# A nanobody against a PqqD family protein

Our target is a PqqD family protein from unclassified Theionarchaea, possibly one domain of it.

Target sequence: MRLFVVKTGGRTLRVRKEDFGCAILDRDLYVEGNETVYKVLELFSQGKTLEEAIHILAERENASPEEVRKDVLSLIKMFNDFGWFCEFTETEGE

Starting nanobody, numbered sequentially along the chain: QVQLVESGGGLVQAEGSLRLSCLVSGDIFSTATLGWYRQAPGKQREFVARIILDVLRAYADSVRGRFTISKDNSKKTLYLQMGSLQPEDTAVYYCRLEGRGTYWGQGTQVTVSS

The two are predicted to dock like this:
């Protein structure tokens, strides 16, 4: 069983690998994510920046960085709905 | 115009089960964020569960392991399977859709007796 922690915006996400992807615990919130969610959160737990995570995933999936970027940014928007990773969208060129 | 109609509420004994349905009119069902909220008498409306595409399903910790959110895109219907029901689950349950705007259903009453 794989467990790790990801910190974002003063929150601590506890992530567990599951057959369907992952389970995520954030205080009073329990979230189930798919395999892509798991892979992205794992890279963030290892201290990767958003750009580093995109390039690593593109290499692993044998996919273009542009396509991976689109998918990851879409996922970040979904995370923002929970208050997660809002710092990634707050530093986008003002 | 988007309309949400909940059904499946009722009176049930503690430890019982119910399945709520929310039928959505309109073409935005499959791409919208869908969820369930509830409001007990004298309390503020609270989050219960949310489903985002096939990517994420979120639950309040109080219903974790007892409730399951799901949807059927072909029937344009959102579901909440509620198991191991307790009296504190008594509330009006509301379906919510978030797309180009926020839409709420009229609510369906769930009453859990001891």

Every structure and outcome here is computed, with each change judged from a predicted interface rather than measured.

## CDR2 and the target surface around Met78

We begin with glutamate in place of the binder's Leu53, which grazes the target's Met78. With it, the binder likely ranks above the starting design. Glu53 rests against Met78, perhaps using its carbon stem while its charge stays in water. This becomes the running best.

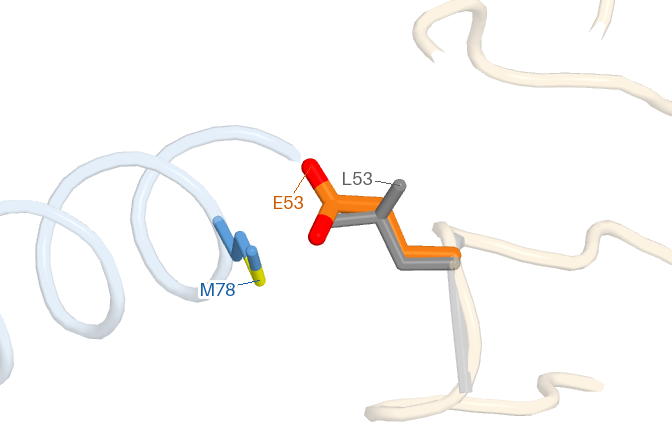
Glutamate in place of Leu53 beside Met78, with old side chains gray, new ones orange and target residues blue. In every panel, a dashed line is a polar contact in that particular model; the description keeps to bonds found in a majority of the models.

Next come tryptophan in place of both Arg50 and Leu56, and leucine in place of Tyr59. On the target, Arg50 brushes Asp81 and Phe82, Leu56 nestles among Val31, Val37, Met78, Phe79 and Phe82, and Tyr59 lies against Tyr30, their backbones hydrogen-bonded. The prediction suggests far poorer binding. No reliable pose emerges; two bulky rings may overcrowd the interface.

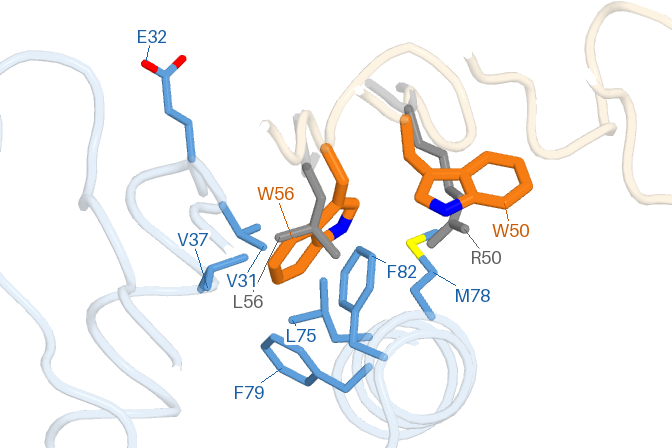
Tryptophan in place of Leu56 and Arg50, with the target's Val31, Met78 and Phe82.

Now take isoleucine in place of both Asp54, which skims the target's Asn34, and Leu56, in its hydrophobic pocket. Predicted affinity is greatly diminished. Ile54 finds no lasting partner, and Ile56 loses the target's Val31 and Val37. Branching near the backbone may shorten its reach, though either replacement could be responsible.

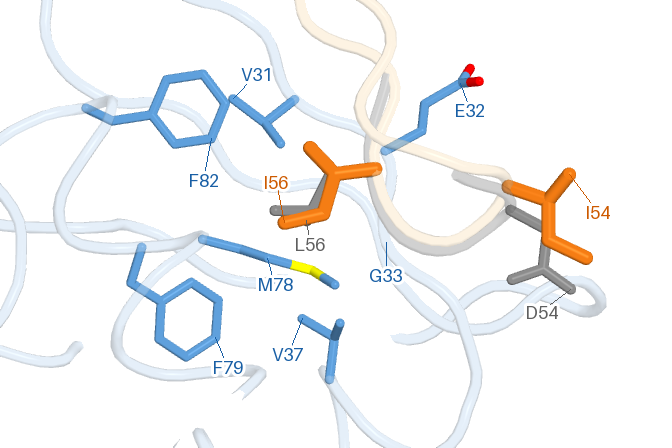
Isoleucine in place of Leu56 and Asp54, with the target's Val31, Val37 and Met78.

This candidate has asparagine in place of Arg57 and valine in place of Tyr59, which make backbone hydrogen bonds to the target's Glu32 and Tyr30 respectively. It appears to underperform the running best badly. Both bonds survive, while contact with the target's Val31 passes from the binder's Leu56 to Ala58. Backbone pairing alone is apparently insufficient.

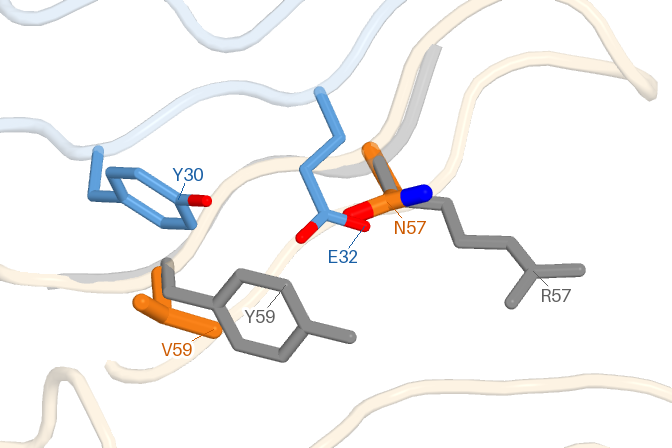
Valine in place of Tyr59 and asparagine in place of Arg57, with the target's Tyr30 and Glu32.

## The helix face at Asp81 and Phe82

Consider lysine in place of Arg50, which lightly touches the target's Asp81 and Phe82, and glycine in place of Ala58, which leans on Phe82. This variant gains predicted affinity. Lys50 forms a salt bridge with Asp81 and meets Phe82, Gly58 makes only faint contacts, and the binder's Ile52 reaches Asp81. Slimmer residues may let the helix settle closer. We carry both forward.

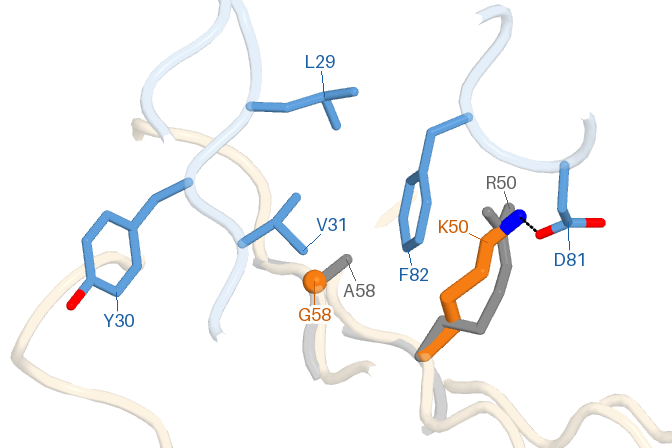
Glycine in place of Ala58 and lysine in place of Arg50, with the target's Val31, Asp81 and Phe82.

We then try tryptophan in place of Ile52, serine in place of Gly58 and isoleucine in place of Tyr59. Ile52 touches the target's Met78, Asp81 and Phe82, Gly58 skims Phe82, and Tyr59 pairs with Tyr30. The binder likely ranks below the running best. Trp52 hydrogen-bonds to Asp81, but Lys50 loses its salt bridge, Lys50 and Leu56 leave Phe82, and Ile59 loses the backbone bond. Added bulk may displace the loop.

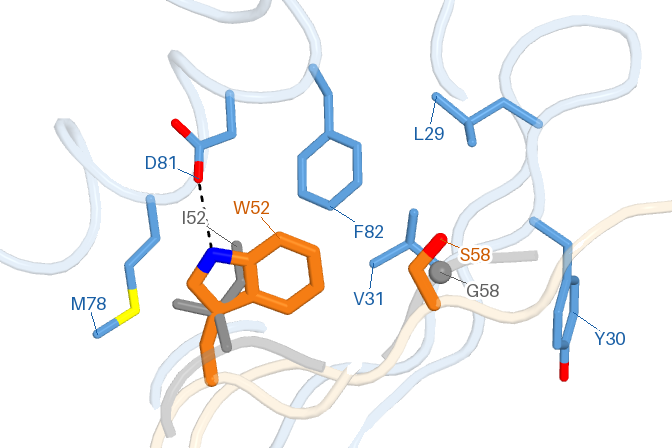
Tryptophan in place of Ile52 and serine in place of Gly58, with the target's Met78, Asp81 and Phe82.

What about leucine in place of Gly58, which only grazes the target's Tyr30, Val31 and Phe82? Modelling suggests much poorer binding. Leu58 presses on Val31 and Phe82, but the binder's Lys50 loses Asp81 and Phe82, and its Ile52 loses Asp81. The leucine probably wedges the surfaces apart.

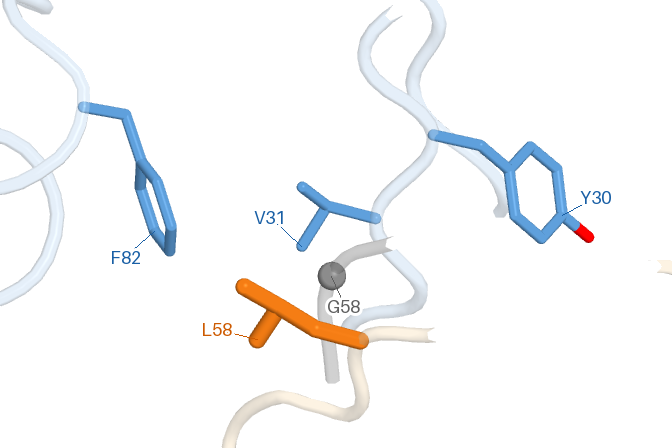
Leucine in place of Gly58, with the target's Tyr30, Val31 and Phe82.

Here we have methionine in place of Lys50, the partner of the target's Asp81, and arginine in place of Val55, which touches Met78 and bonds to Asn34 through the backbone. Expected affinity falls sharply. Arg55 keeps those contacts and adds a salt bridge to the target's Asp71, while Met50 retains only Phe82. The new charge pair may not compensate for the lost one.

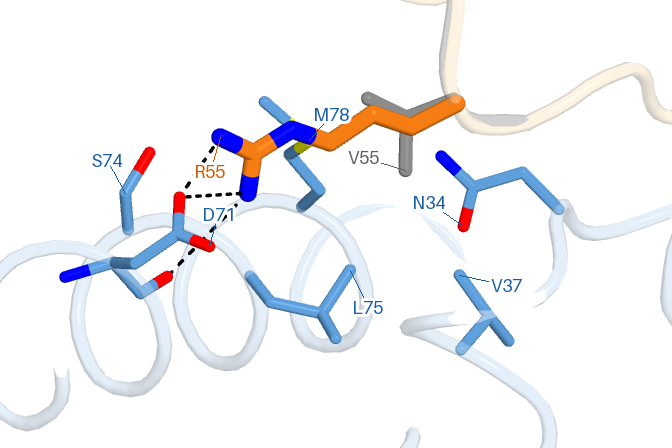
Arginine in place of Val55, with the target's Asn34, Asp71 and Met78.

Now put proline in place of Ile52, which lies against the target's Met78, Asp81 and Phe82. The binder appears to underperform the running best. Proline keeps those neighbours and the binder's Thr33 hydrogen-bonds to Asp81, but Lys50 trades its salt bridge for a bond to Asp81's backbone. The rigid ring may strain the loop.

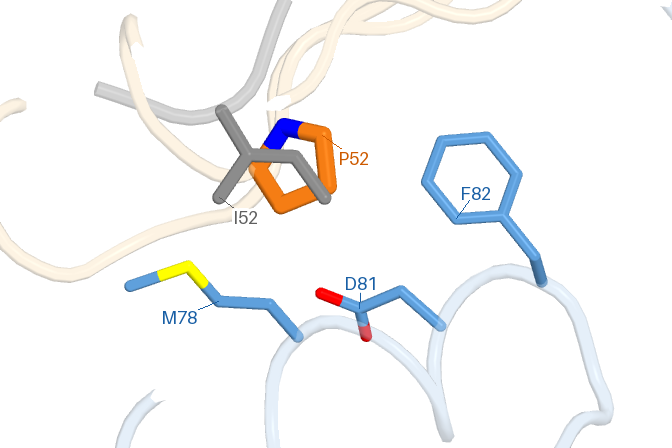
Proline in place of Ile52, with the target's Met78, Asp81 and Phe82.

## The hydrophobic pocket and its neighbours

This candidate combines aspartate in place of Thr33, phenylalanine in place of Leu56 and histidine in place of Tyr59. On the target, these brush Asp81, fill the pocket and lie along Tyr30, respectively. The variant loses much of its predicted affinity. Phe56 additionally reaches the target's Gly33 and Leu75, but Asp33 brings negative charge near Asp81, and His59 keeps only its backbone bond. Repulsion, crowding or lost packing could each contribute.

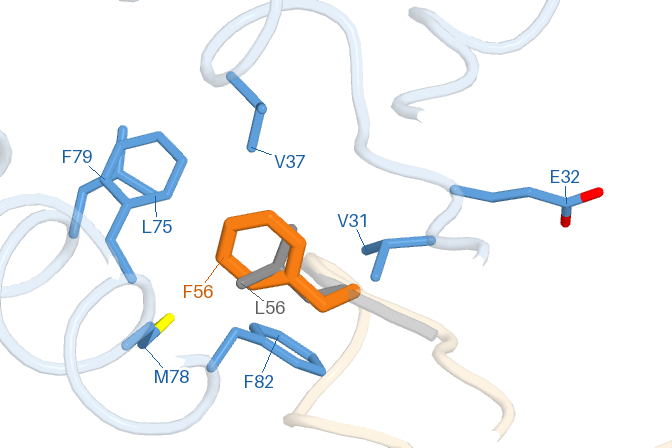
Phenylalanine in place of Leu56, with the target's Val31, Val37, Leu75 and Phe79.

Next are glycine in place of Glu53, which rests on the target's Met78, proline in place of the pocket-filling Leu56, and serine in place of Gly99, a CDR3 residue with no steady partner. The binder likely ranks far below the running best. The model finds no dependable pose. Proline plausibly underfills the pocket and distorts the strand, though its effect is not isolated.

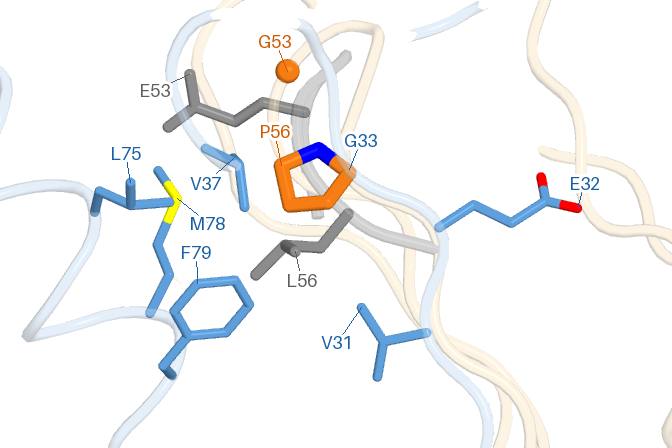
Proline in place of Leu56 and glycine in place of Glu53, with the target's Val31, Val37 and Met78.

## The strand at Tyr30, and CDR1

Take tryptophan in place of Tyr59, which lies on the target's Tyr30 and pairs with its backbone. The prediction suggests essentially unchanged binding. Trp59 preserves both interactions and also reaches the target's Glu32, so the larger ring seems simply tolerated. The running best keeps tyrosine.

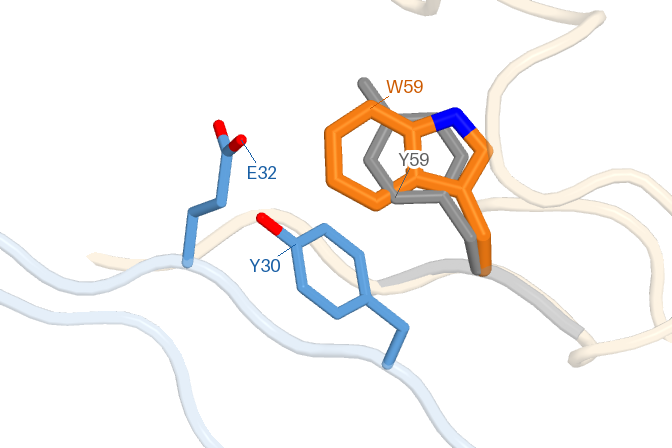
Tryptophan in place of Tyr59, with the target's Tyr30 and Glu32.

Now we have isoleucine in place of both Lys50 and Glu98, and lysine in place of Tyr59. Lys50 bridges to the target's Asp81, Glu98 puts a like charge near it, and Tyr59 pairs with Tyr30. Computed affinity is greatly diminished. Lys59 holds Tyr30 and Ile98 makes no steady contact. The salt bridge disappears, the binder's Ile52 leaves Asp81, and its Glu53 leaves Met78. These losses, or the missing ring, may outweigh any relief from repulsion.

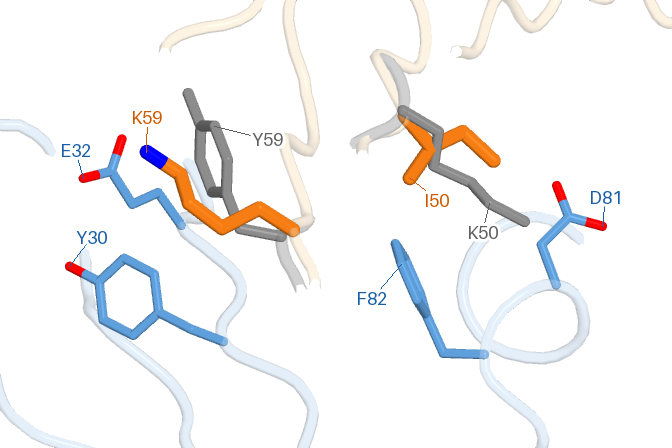
Lysine in place of Tyr59 and isoleucine in place of Lys50, with the target's Tyr30, Asp81 and Phe82.

Suppose we put phenylalanine in place of Tyr59, against the target's Tyr30. The binder appears to match the running best. Packing and backbone bonding persist, suggesting the hydroxyl contributes little. The running best is unchanged.

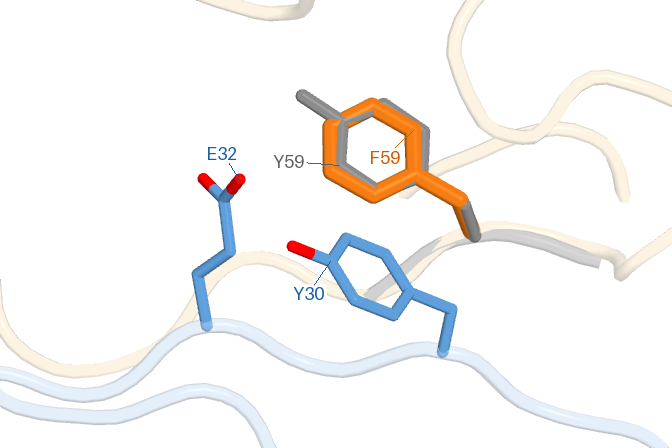
Phenylalanine in place of Tyr59, with the target's Tyr30 and Glu32.

This candidate brings isoleucine in place of Thr31, leucine in place of Thr33 and tryptophan in place of Tyr59. Thr31 has no steady partner, Thr33 brushes the target's Asp81, and Tyr59 pairs with Tyr30. The variant gains predicted affinity. Ile31 stays clear of the target, Leu33 settles against Asp81, and Trp59 adds Glu32. Yet Lys50 loses its salt bridge, and the binder's Ile52 leaves Asp81 and Phe82. Since tryptophan alone was neutral, the CDR1 replacements probably contribute, though the contacts don't fully explain how. We keep all three.

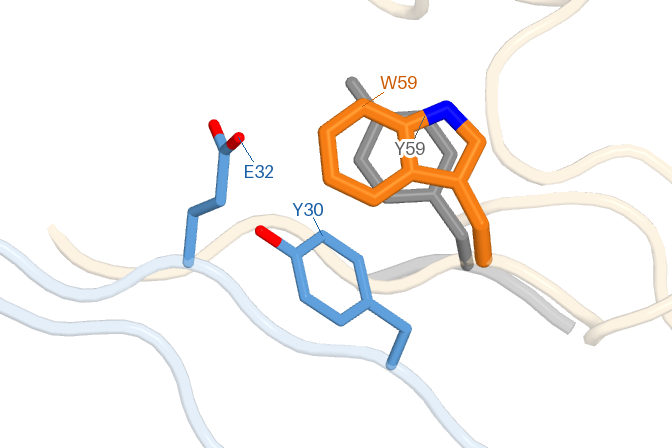
Tryptophan in place of Tyr59, shown with the target's Tyr30 and Glu32.

Consider asparagine in place of Trp59, which covers the target's Tyr30 and Glu32. The binder likely ranks far below the running best. No convincing pose remains, suggesting that a small polar side chain cannot stand in for the ring.

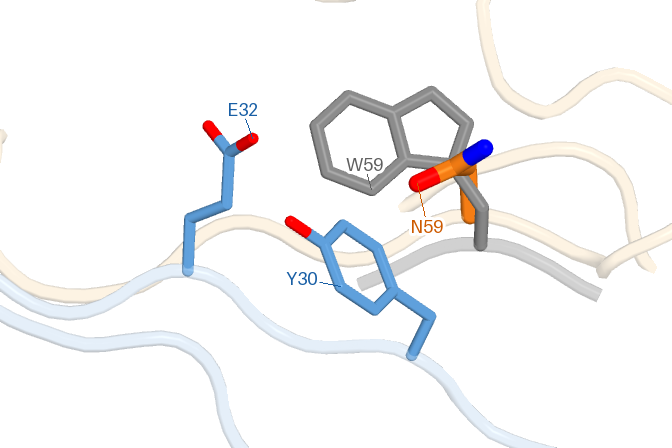
Asparagine in place of Trp59, with the target's Tyr30 and Glu32.

We also try histidine in place of Leu33, which rests on the target's Asp81, together with asparagine in place of Trp59, along Tyr30 and Glu32. Modelling suggests far poorer binding. His33 hydrogen-bonds to Asp81, the binder's Ile52 regains Asp81 and Phe82, and Asn59 holds Tyr30 but not Glu32. These additions apparently cannot offset the missing ring.

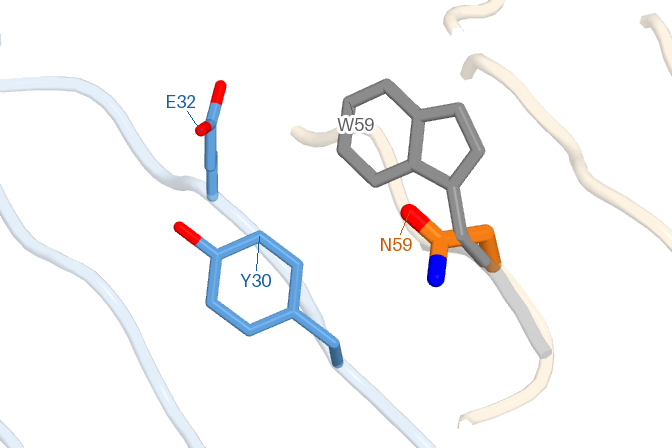
Asparagine in place of Trp59, shown with the target's Tyr30 and Glu32.

## What this target wants

The best design carries Ile31, Leu33, Lys50, Glu53, Gly58 and Trp59. It is predicted to bind far better than the start, with a confidently modelled interface.

Its sequence: QVQLVESGGGLVQAEGSLRLSCLVSGDIFSIALLGWYRQAPGKQREFVAKIIEDVLRGWADSVRGRFTISKDNSKKTLYLQMGSLQPEDTAVYYCRLEGRGTYWGQGTQVTVSS

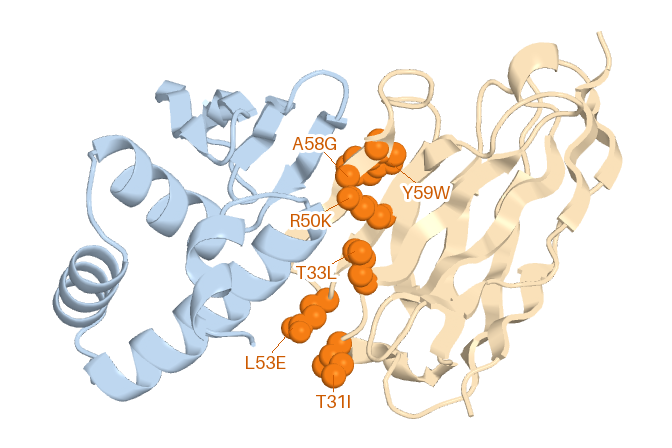
The final complex, with the target pale blue, the binder pale orange and side chains that differ from the start as orange spheres.

The predictions favor backbone pairing of the binder's Val55, Arg57, Trp59 and Asp61 with the target's Asn34, Glu32, Tyr30 and Asp28. Arg57 adds a salt bridge to Glu32, while the framework's Phe47 and Arg64 rest on the target's Leu29 and Tyr30.

Among binder side chains, they favor leucine at 56 for the hydrophobic pocket, although every alternative came with other replacements. Position 58 does best tiny, and 59 with a large aromatic ring. Ile52 and Glu53 suit the target's Met78, and Leu33 sits against its Asp81. Lysine is favored at 50, where it finally touches the target's Phe82 and bonds to Asp81's backbone, so the salt bridge itself seems dispensable.

The predictions argue against bulk at 58, proline at 52, asparagine at 59 and, less certainly, negative charge at 33. Extra contacts are no guarantee of better predicted binding, especially when they displace those of neighbouring residues.